# Fitting a nanobody to a Crp-like helix-turn-helix protein

A tryptophan on one helix is the landmark of this binding site on a Crp-like helix-turn-helix protein from *Nocardiopsis*. Beside it lie loops bearing a glutamine, hydrophobic side chains and acidic residues. The binder was a 116-residue nanobody, numbered sequentially along its chain. All structures and effects were computed, and none came from experiment.

Target: MTVITVEEYSFFQAQELALVLPLFRLSATEYDVWNTLLGHMAHGGRVPLSRADLAQRLNIKPEVVSRATGRLRELGLIWRLNRSLWQINPQIAFKGTAAEWTEAINTTPDDVPEIPLPDYKVRPPRRTITARHRHLEPVD

Starting nanobody: EVQLVESGGGLVQAGGSLRLSCAASGSISRNSGLGWYRQAPGKQRVVVASILGLFMTLYSNSVKGRFTISRDNAKNTVYLQMNSLKPEDTAVYYCWLFQGKNKDYWGQGTQVTVSS

Predicted complex (target, then binder):
Amino acid sequence: MTVITVEEYSFFQAQELALVLPLFRLSATEYDVWNTLLGHMAHGGRVPLSRADLAQRLNIKPEVVSRATGRLRELGLIWRLNRSLWQINPQIAFKGTAAEWTEAINTTPDDVPEIPLPDYKVRPPRRTITARHRHLEPVD
Amino acid sequence: EVQLVESGGGLVQAGGSLRLSCAASGSISRNSGLGWYRQAPGKQRVVVASILGLFMTLYSNSVKGRFTISRDNAKNTVYLQMNSLKPEDTAVYYCWLFQGKNKDYWGQGTQVTVSS
């Protein structure tokens, strides 16, 4: 059985992920939460940490964790399986076999948004645009 | 309703190279699983190489460093570059496309025969 492991993907996946993540415009806290989840990923792409665990590990308030995980969920990078278990989007990262990967994709909730990977050669300009800007375009 | 058409198989001497192509009808989502499997006589079909999701690449240990999988989204085509071929690479090679929600598609297969 061939297993997709962190070692098999570490160099190539790390390079591609590093090129993609800035396109999401994550805050410093959101990056910290994202990297904590990746670092604790178990078999099946699942992360057995509660929001309280994240708050304790990062030494931040629970409401800050809630906002950060909420943003990561909105972007489709993670979703919640229960109060103490996260699924990292198997399109982005995964630990397991190819067969396990197909099962993870088959059980992805229907409401998970497609990962927005625009074909940019240059990262678009940062703006102070948010959902509440008066001429709003959705932040993608 | 995706159709997959493989090409590029044939007979080659050990140490040689072949490039397999698999053209898909219609667009291939970048969220798809794409790959090559092979089946030697009397054996089960097994994975050779795949691209899973956006950028995760899997190779079986027997082909690492010799085979390279790639995709061309503009042409809806996946490739398998096979270098340093060995007689044990002899098999029927199948293109695989997985579009999620149990939507698997397979090509008809292309024979690769590596003579000693």
């Amino acid at each position: 059985m061939t297993v997709i492991t962190v070692e098999e993907y570490s160099f190539f996946q790390a390079q591609e992920l590093a090129l993609v993540l800035p396109l999401f415009r994550l805050s410093a806290t959101e990056y910290d939460v994202w990297n904590t989840l990746l670092g604790h990923m178990a078999h099946g792409g699942r992360v057995p940490l509660s929001r309280a665990d994240l708050a304790q590990r990062l030494n931040i308030k629970p409401e800050v964790v809630s906002r950060a995980t909420g943003r990561l969920r909105e972007l489709g990078l993670i979703w919640r399986l229960n109060r103490s278990l996260w699924q990292i989007n198997p399109q982005i990262a995964f630990k397991g076999t190819a067969a396990e990967w197909t099962e993870a994709i088959n059980t992805t909730p229907d409401d998970v948004p497609e990962i927005p990977l625009p074909d940019y050669k240059v990262r678009p300009p940062r703006r102070t645009i948010t959902a509440r800007h008066r001429h709003l375009e959705p932040v993608d | 309703e995706v159709q997959l058409v493989e090409s590029g198989g044939g007979l080659v001497q050990a140490g040689g190279s072949l490039r397999l192509s698999c053209a898909a009808s219609g667009s291939i989502s970048r969220n798809s699983g794409l790959g090559w499997y092979r089946q030697a006589p009397g054996k089960q079909r097994v994975v050779v190489a795949s691209i899973l999701g956006l950028f995760m690449t899997l190779y079986s240990n027997s082909v690492k460093g010799r085979f390279t999988i790639s995709r061309d989204n503009a042409k809806n085509t996946v490739y398998l570059q096979m270098n340093s071929l060995k007689p044990e690479d002899t098999a029927v090679y199948y293109c695989w496309l997985f579009q999620g929600k149990n939507k698997d598609y397979w090509g008809q297969g292309t024979q690769v025969t590596v003579s000693s």

Each mutant was built from, and compared with, the baseline: the best design up to that point. Mutations always refer to the binder.

## 1. G53→S/L54→F

In CDR2, G53 grazed target Q91 and W101, while L54 packed against target Q91 and L117 and shared a backbone hydrogen bond with Q91. Introduced into the starting design, G53→S/L54→F produced a predicted loss in binding. The mutant could not be placed reliably, leaving the cause unclear.

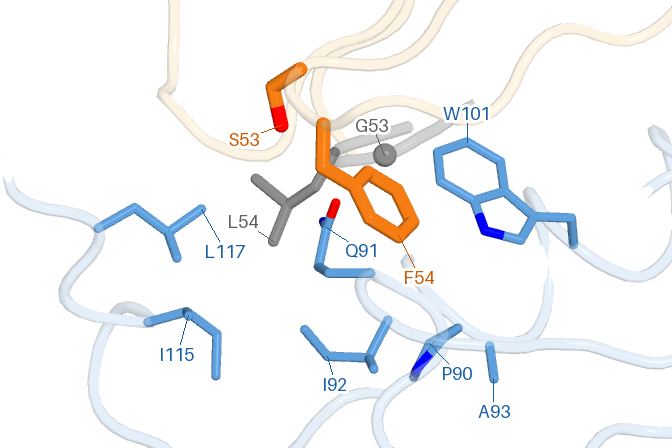
G53→S/L54→F overlaid on the baseline pose near target Q91, W101 and L117, with old side chains gray, new ones orange and target residues blue. In every panel, a dashed line is a polar contact in that particular model; the text counts only contacts that most of the models share.

## 2. F55→L/F98→N

F55 of CDR2 rested on target E16, L17 and I92, and F98 of CDR3 on target W101, T102 and I105. With F55→L/F98→N, the binder was expected to bind less tightly. No dependable pose emerged; removing both rings at once may have cost too much packing.

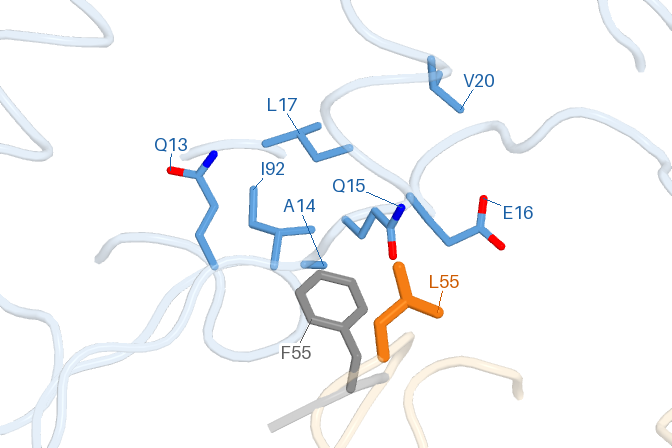
F55→L near target E16, L17 and I92.

## 3. L52→V/F98→S

L52 of CDR2, like F98, leaned on target W101. For L52→V/F98→S, predicted binding stayed put, and the baseline was retained. In a shifted pose, V52 touched target W101 and I105, and the hydroxyl-bearing S98 hydrogen-bonded to target N106. New polar contacts may have offset the loss of the ring and of binder L54's backbone bond to target Q91.

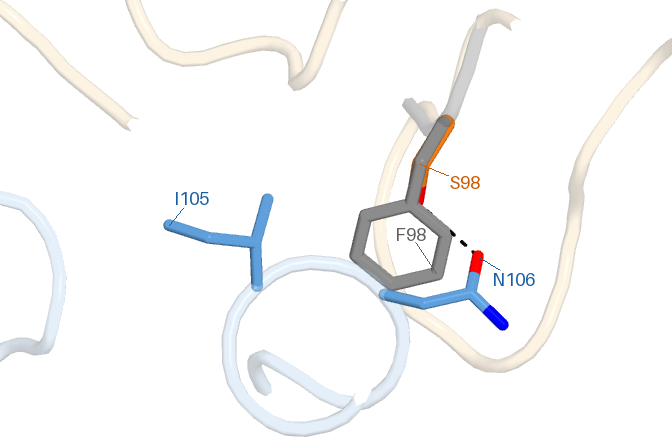
F98→S beside target I105 and N106, with the old binder overlaid on the new pose.

## 4. S32→N/F55→W

S32 of CDR1 only brushed target W101, while F55 lay against target E16, L17 and I92. Following S32→N/F55→W, the modelled complex showed impaired binding. Both side chains grew, so crowding was possible, but the pose was too uncertain to tell.

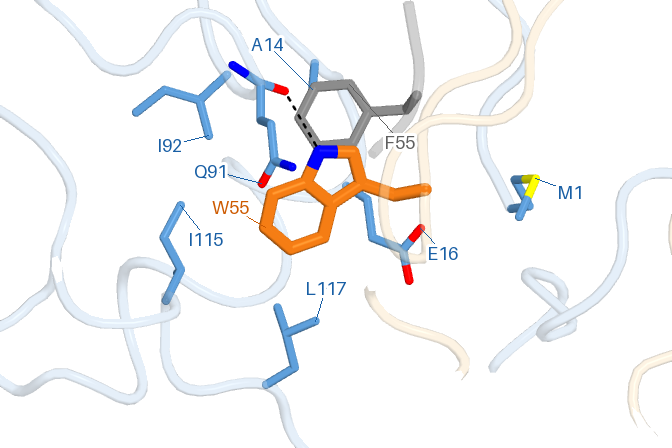
F55→W near target E16, I92 and L117.

## 5. L54→F/F98→S

L54 contacted target Q91 and L117, and F98 covered the helix carrying target W101. Together, L54→F/F98→S produced a predicted gain in binding and became the baseline.

The pose shifted. F54 packed on target L117 with its backbone bonded to Q91, and S98 again bonded to target N106. Binder R30 and N31 added hydrogen bonds to target E114, Q91 and V112. Comparison with mutant 3 suggested that a large ring suited the hydrophobic patch at L117, although neither mutation was tested alone.

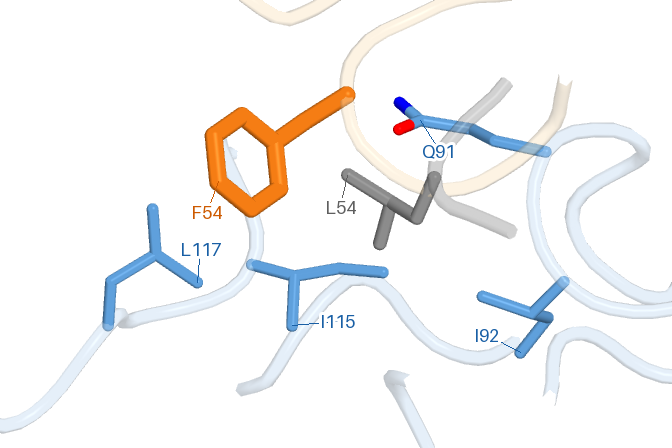
L54→F among target Q91, I92, I115 and L117.

## 6. F54→L/L58→A

F54 sat on target L117, and L58 of CDR2 on target A98 and W101. With F54→L/L58→A, the binder was expected to bind less tightly. A58 kept the same partners, but the pose moved, L54 met target E16 instead, and binder R30 lost its salt bridge to target E114. The smaller side chains probably braced the interface less well.

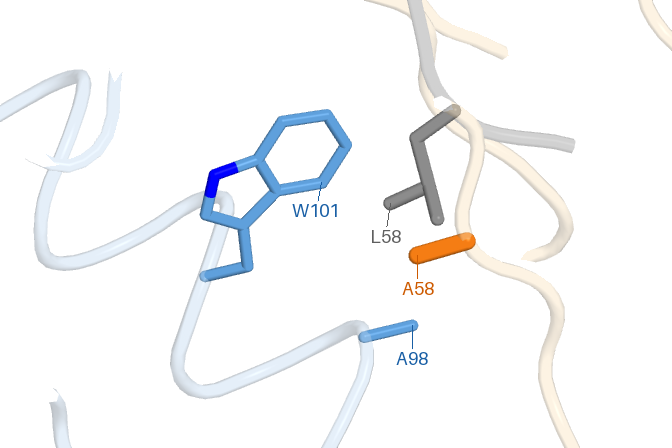
L58→A beside target A98 and W101.

## 7. S98→T/K101→T

S98 hydrogen-bonded to target N106. Its CDR3 neighbor K101 paired its backbone with target N106 and T108 and formed a salt bridge with target D110. For S98→T/K101→T, predicted binding went down sharply, and no credible pose was found. Threonine cannot replace lysine's charge or reach, a plausible but unisolated cause.

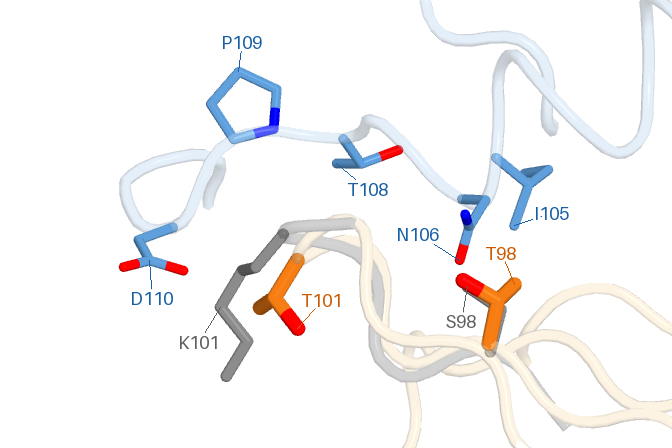
S98→T/K101→T overlaid on the baseline pose near target N106, T108 and D110.

## 8. N31→L/F55→Y/L58→Q

N31 of CDR1 hydrogen-bonded to target Q91 and the V112 backbone. F55 nestled among target residues including L17, I92 and I115, and L58 touched target A98 and W101. Following N31→L/F55→Y/L58→Q, the modelled complex showed severely impaired binding.

The binder shifted: L31 packed on target Q91, I115 and L117, Y55 on target F11, A14 and I92, and Q58 bonded to the target backbone at G96 and A98. These contacts apparently could not replace those given up, including binder R30's hold on target E114.

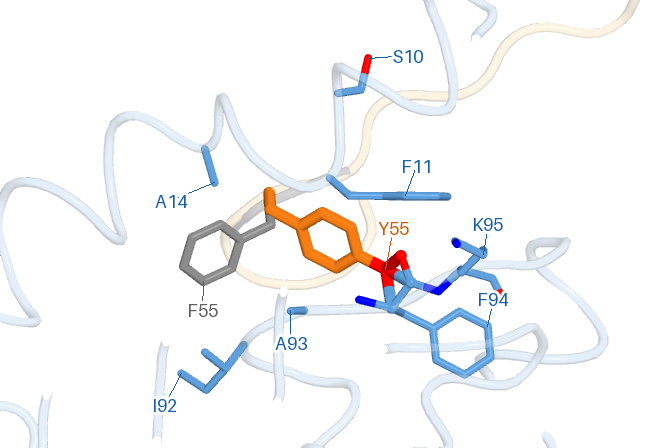
F55→Y near target F11, A14 and I92, with the old binder overlaid on the new pose.

## 9. L52→S

L52 packed against target W101, T102 and I105. Introduced alone, L52→S produced a predicted gain in binding and was carried forward.

S52 still touched target W101 but also hydrogen-bonded to the backbone of target Q91. Binder S32 gained a bond to Q91 too, and binder S50 settled on W101. A small hydroxyl-bearing residue probably let the loops seat around both target residues, outweighing the loss of binder N31's hydrogen bonds and of the salt bridge from binder R30 to target E114.

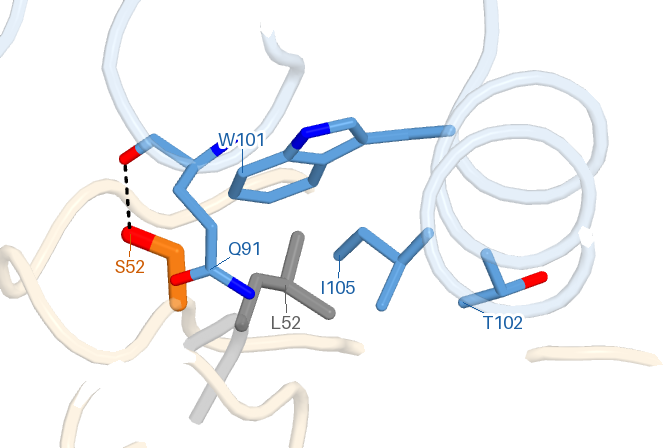
L52→S near target Q91, W101, T102 and I105.

## 10. N31→H/S98→T

N31 now merely rested on target E114, while S98 bonded to target N106. With N31→H/S98→T, the binder was expected to bind about as tightly, so the baseline stood. H31 added hydrogen bonds to target Q91, P113 and E114, and T98 kept the N106 bond while reaching target I105. The contacts did not explain the lack of gain, but threonine's tolerance here pointed toward K101→T as the likelier problem in mutant 7.

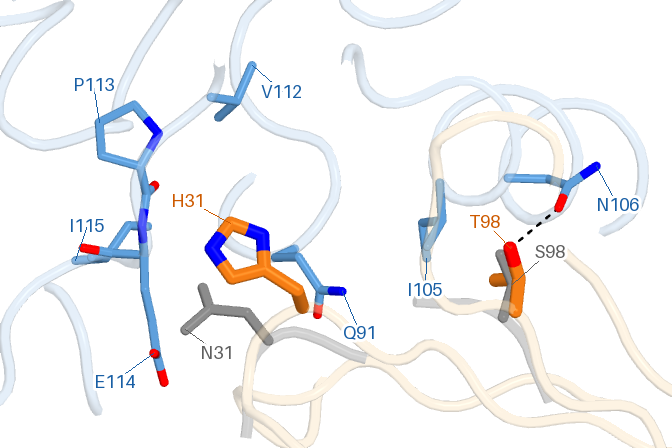
N31→H/S98→T near target Q91, N106, P113 and E114.

## 11. R30→L/S52→K/S98→L

R30 of CDR1 now formed a salt bridge with target E16 and lay on target L117. S52 and S98 bonded to target Q91 and N106, respectively. For R30→L/S52→K/S98→L, predicted binding went down steeply, with no trustworthy pose. Leucine side chains can form neither salt bridges nor hydrogen bonds, and lysine may have been too long for position 52; their separate effects were unresolved.

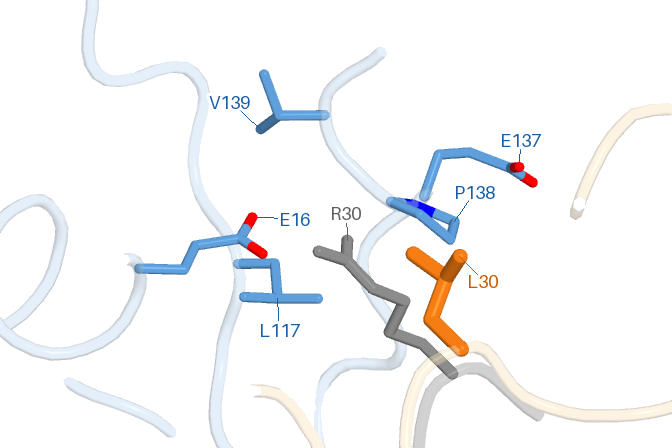
R30→L overlaid on the baseline pose near target E16 and L117.

## 12. N31→Y/F54→K

N31 touched target E114, and F54 was surrounded by target E16, Q91, I92, I115 and L117. Following N31→Y/F54→K, the modelled complex showed greatly impaired binding. The pose changed, Y31 found no lasting partner, and K54 retained only target L117. A charged chain was probably a poor substitute for a ring in this largely hydrophobic patch.

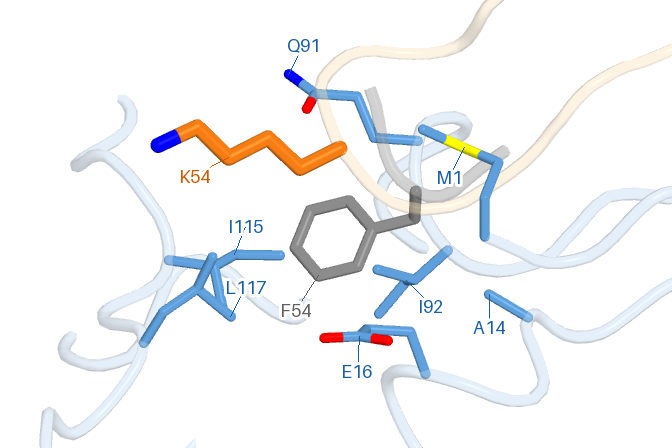
F54→K near target I92, I115 and L117.

## 13. S50→Y/S52→G

S50 of CDR2 touched target W101, as did S52, which also bonded to target Q91. Introduced into the baseline, S50→Y/S52→G produced a predicted loss in binding. Y50 spread over target W101, T102 and I105, but G52 scarcely reached W101, and neither it nor binder S32 bonded to Q91. The added bulk apparently did not repay the lost polar contacts.

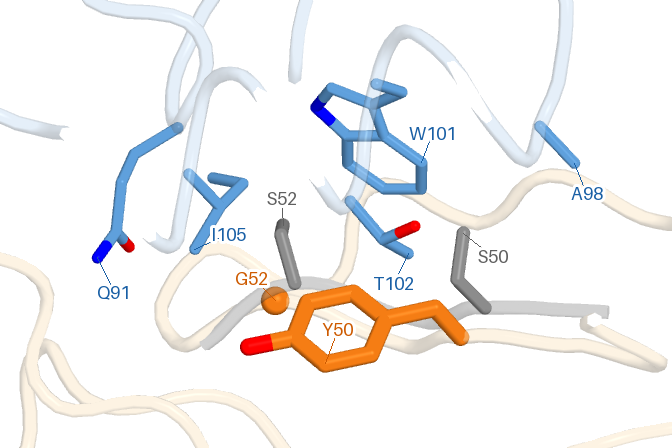
S50→Y/S52→G near target Q91, W101, T102 and I105.

## 14. S50→F/F54→T

S50 lay against target W101, and F54 filled the patch around target I92, I115 and L117. With S50→F/F54→T, the binder was expected to bind far less tightly. F50 covered target W101, T102 and I105; T54 bonded to the target Q91 backbone but lost E16 and I115. As in mutant 13, binder S32 lost target Q91 and binder W96 lost target I105, suggesting that a ring at position 50 displaced its neighbors.

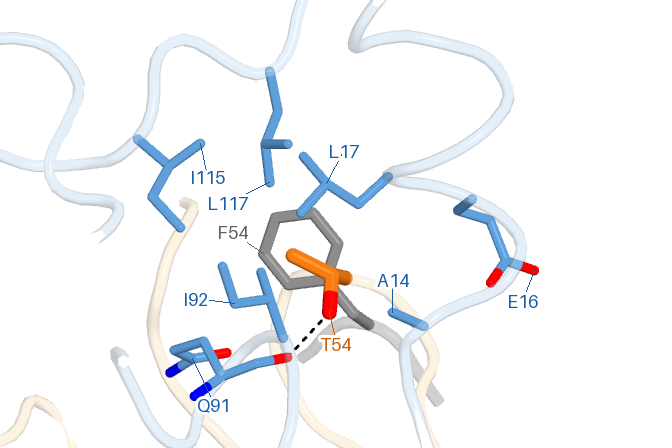
F54→T near target Q91, I92, I115 and L117.

## 15. G53→S/F55→H/D104→E

G53 bonded through its backbone to target Q91, F55 by now only skimmed target E16, and D104 of CDR3 touched target N106. For G53→S/F55→H/D104→E, predicted binding went up, making this the baseline.

S53 and E104 kept their predecessors' contacts, while H55 hydrogen-bonded to target E16. Binder R30 regained its salt bridge to target E114, and binder L58 reached target F94. Histidine's polar ring plausibly suited the neighboring glutamate, though the credit could not be divided. Both mutations of mutant 1 were now present, showing how much context mattered.

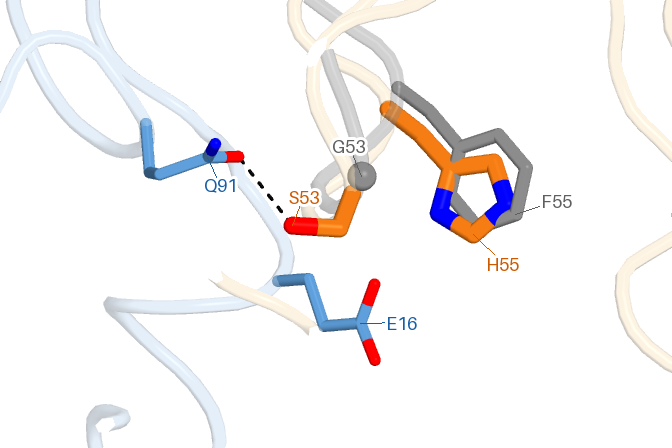
G53→S/F55→H beside target Q91 and E16.

## What this target wants

The best design carried L52→S/G53→S/L54→F/F55→H/F98→S/D104→E. It was predicted to bind far better than the start, with a confidently modelled interface.

Final nanobody: EVQLVESGGGLVQAGGSLRLSCAASGSISRNSGLGWYRQAPGKQRVVVASISSFHMTLYSNSVKGRFTISRDNAKNTVYLQMNSLKPEDTAVYYCWLSQGKNKEYWGQGTQVTVSS

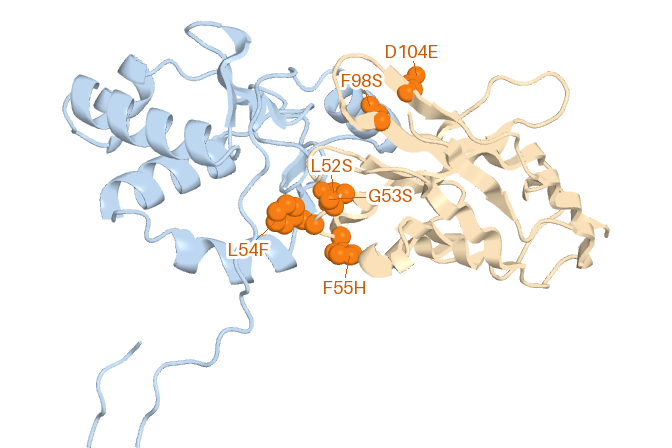
The final complex, with the target pale blue, the binder pale orange and the side chains that differ from the start as orange spheres.

The predictions favored small polar residues beside well-placed hydrophobic ones. Binder S52, the only mutation tested alone, joined the backbones of binder residues 31, 32 and 53 in hydrogen-bonding to target Q91. Binder F54 covered target I92, I115 and L117, while binder S50, L58 and W96 packed on target W101.

Around this core, the models favored a small hydroxyl at binder position 98 for target N106, a hydrogen-bonding ring at 55 for target E16, and positive charges at 30 and 101 near target E114 and D110.

The changes to avoid, all inferred from combined mutations, were rings at binder position 50, glycine or lysine at 52, smaller or charged residues at 54, shrinking or polarizing L58, and removing the charge of R30 or K101.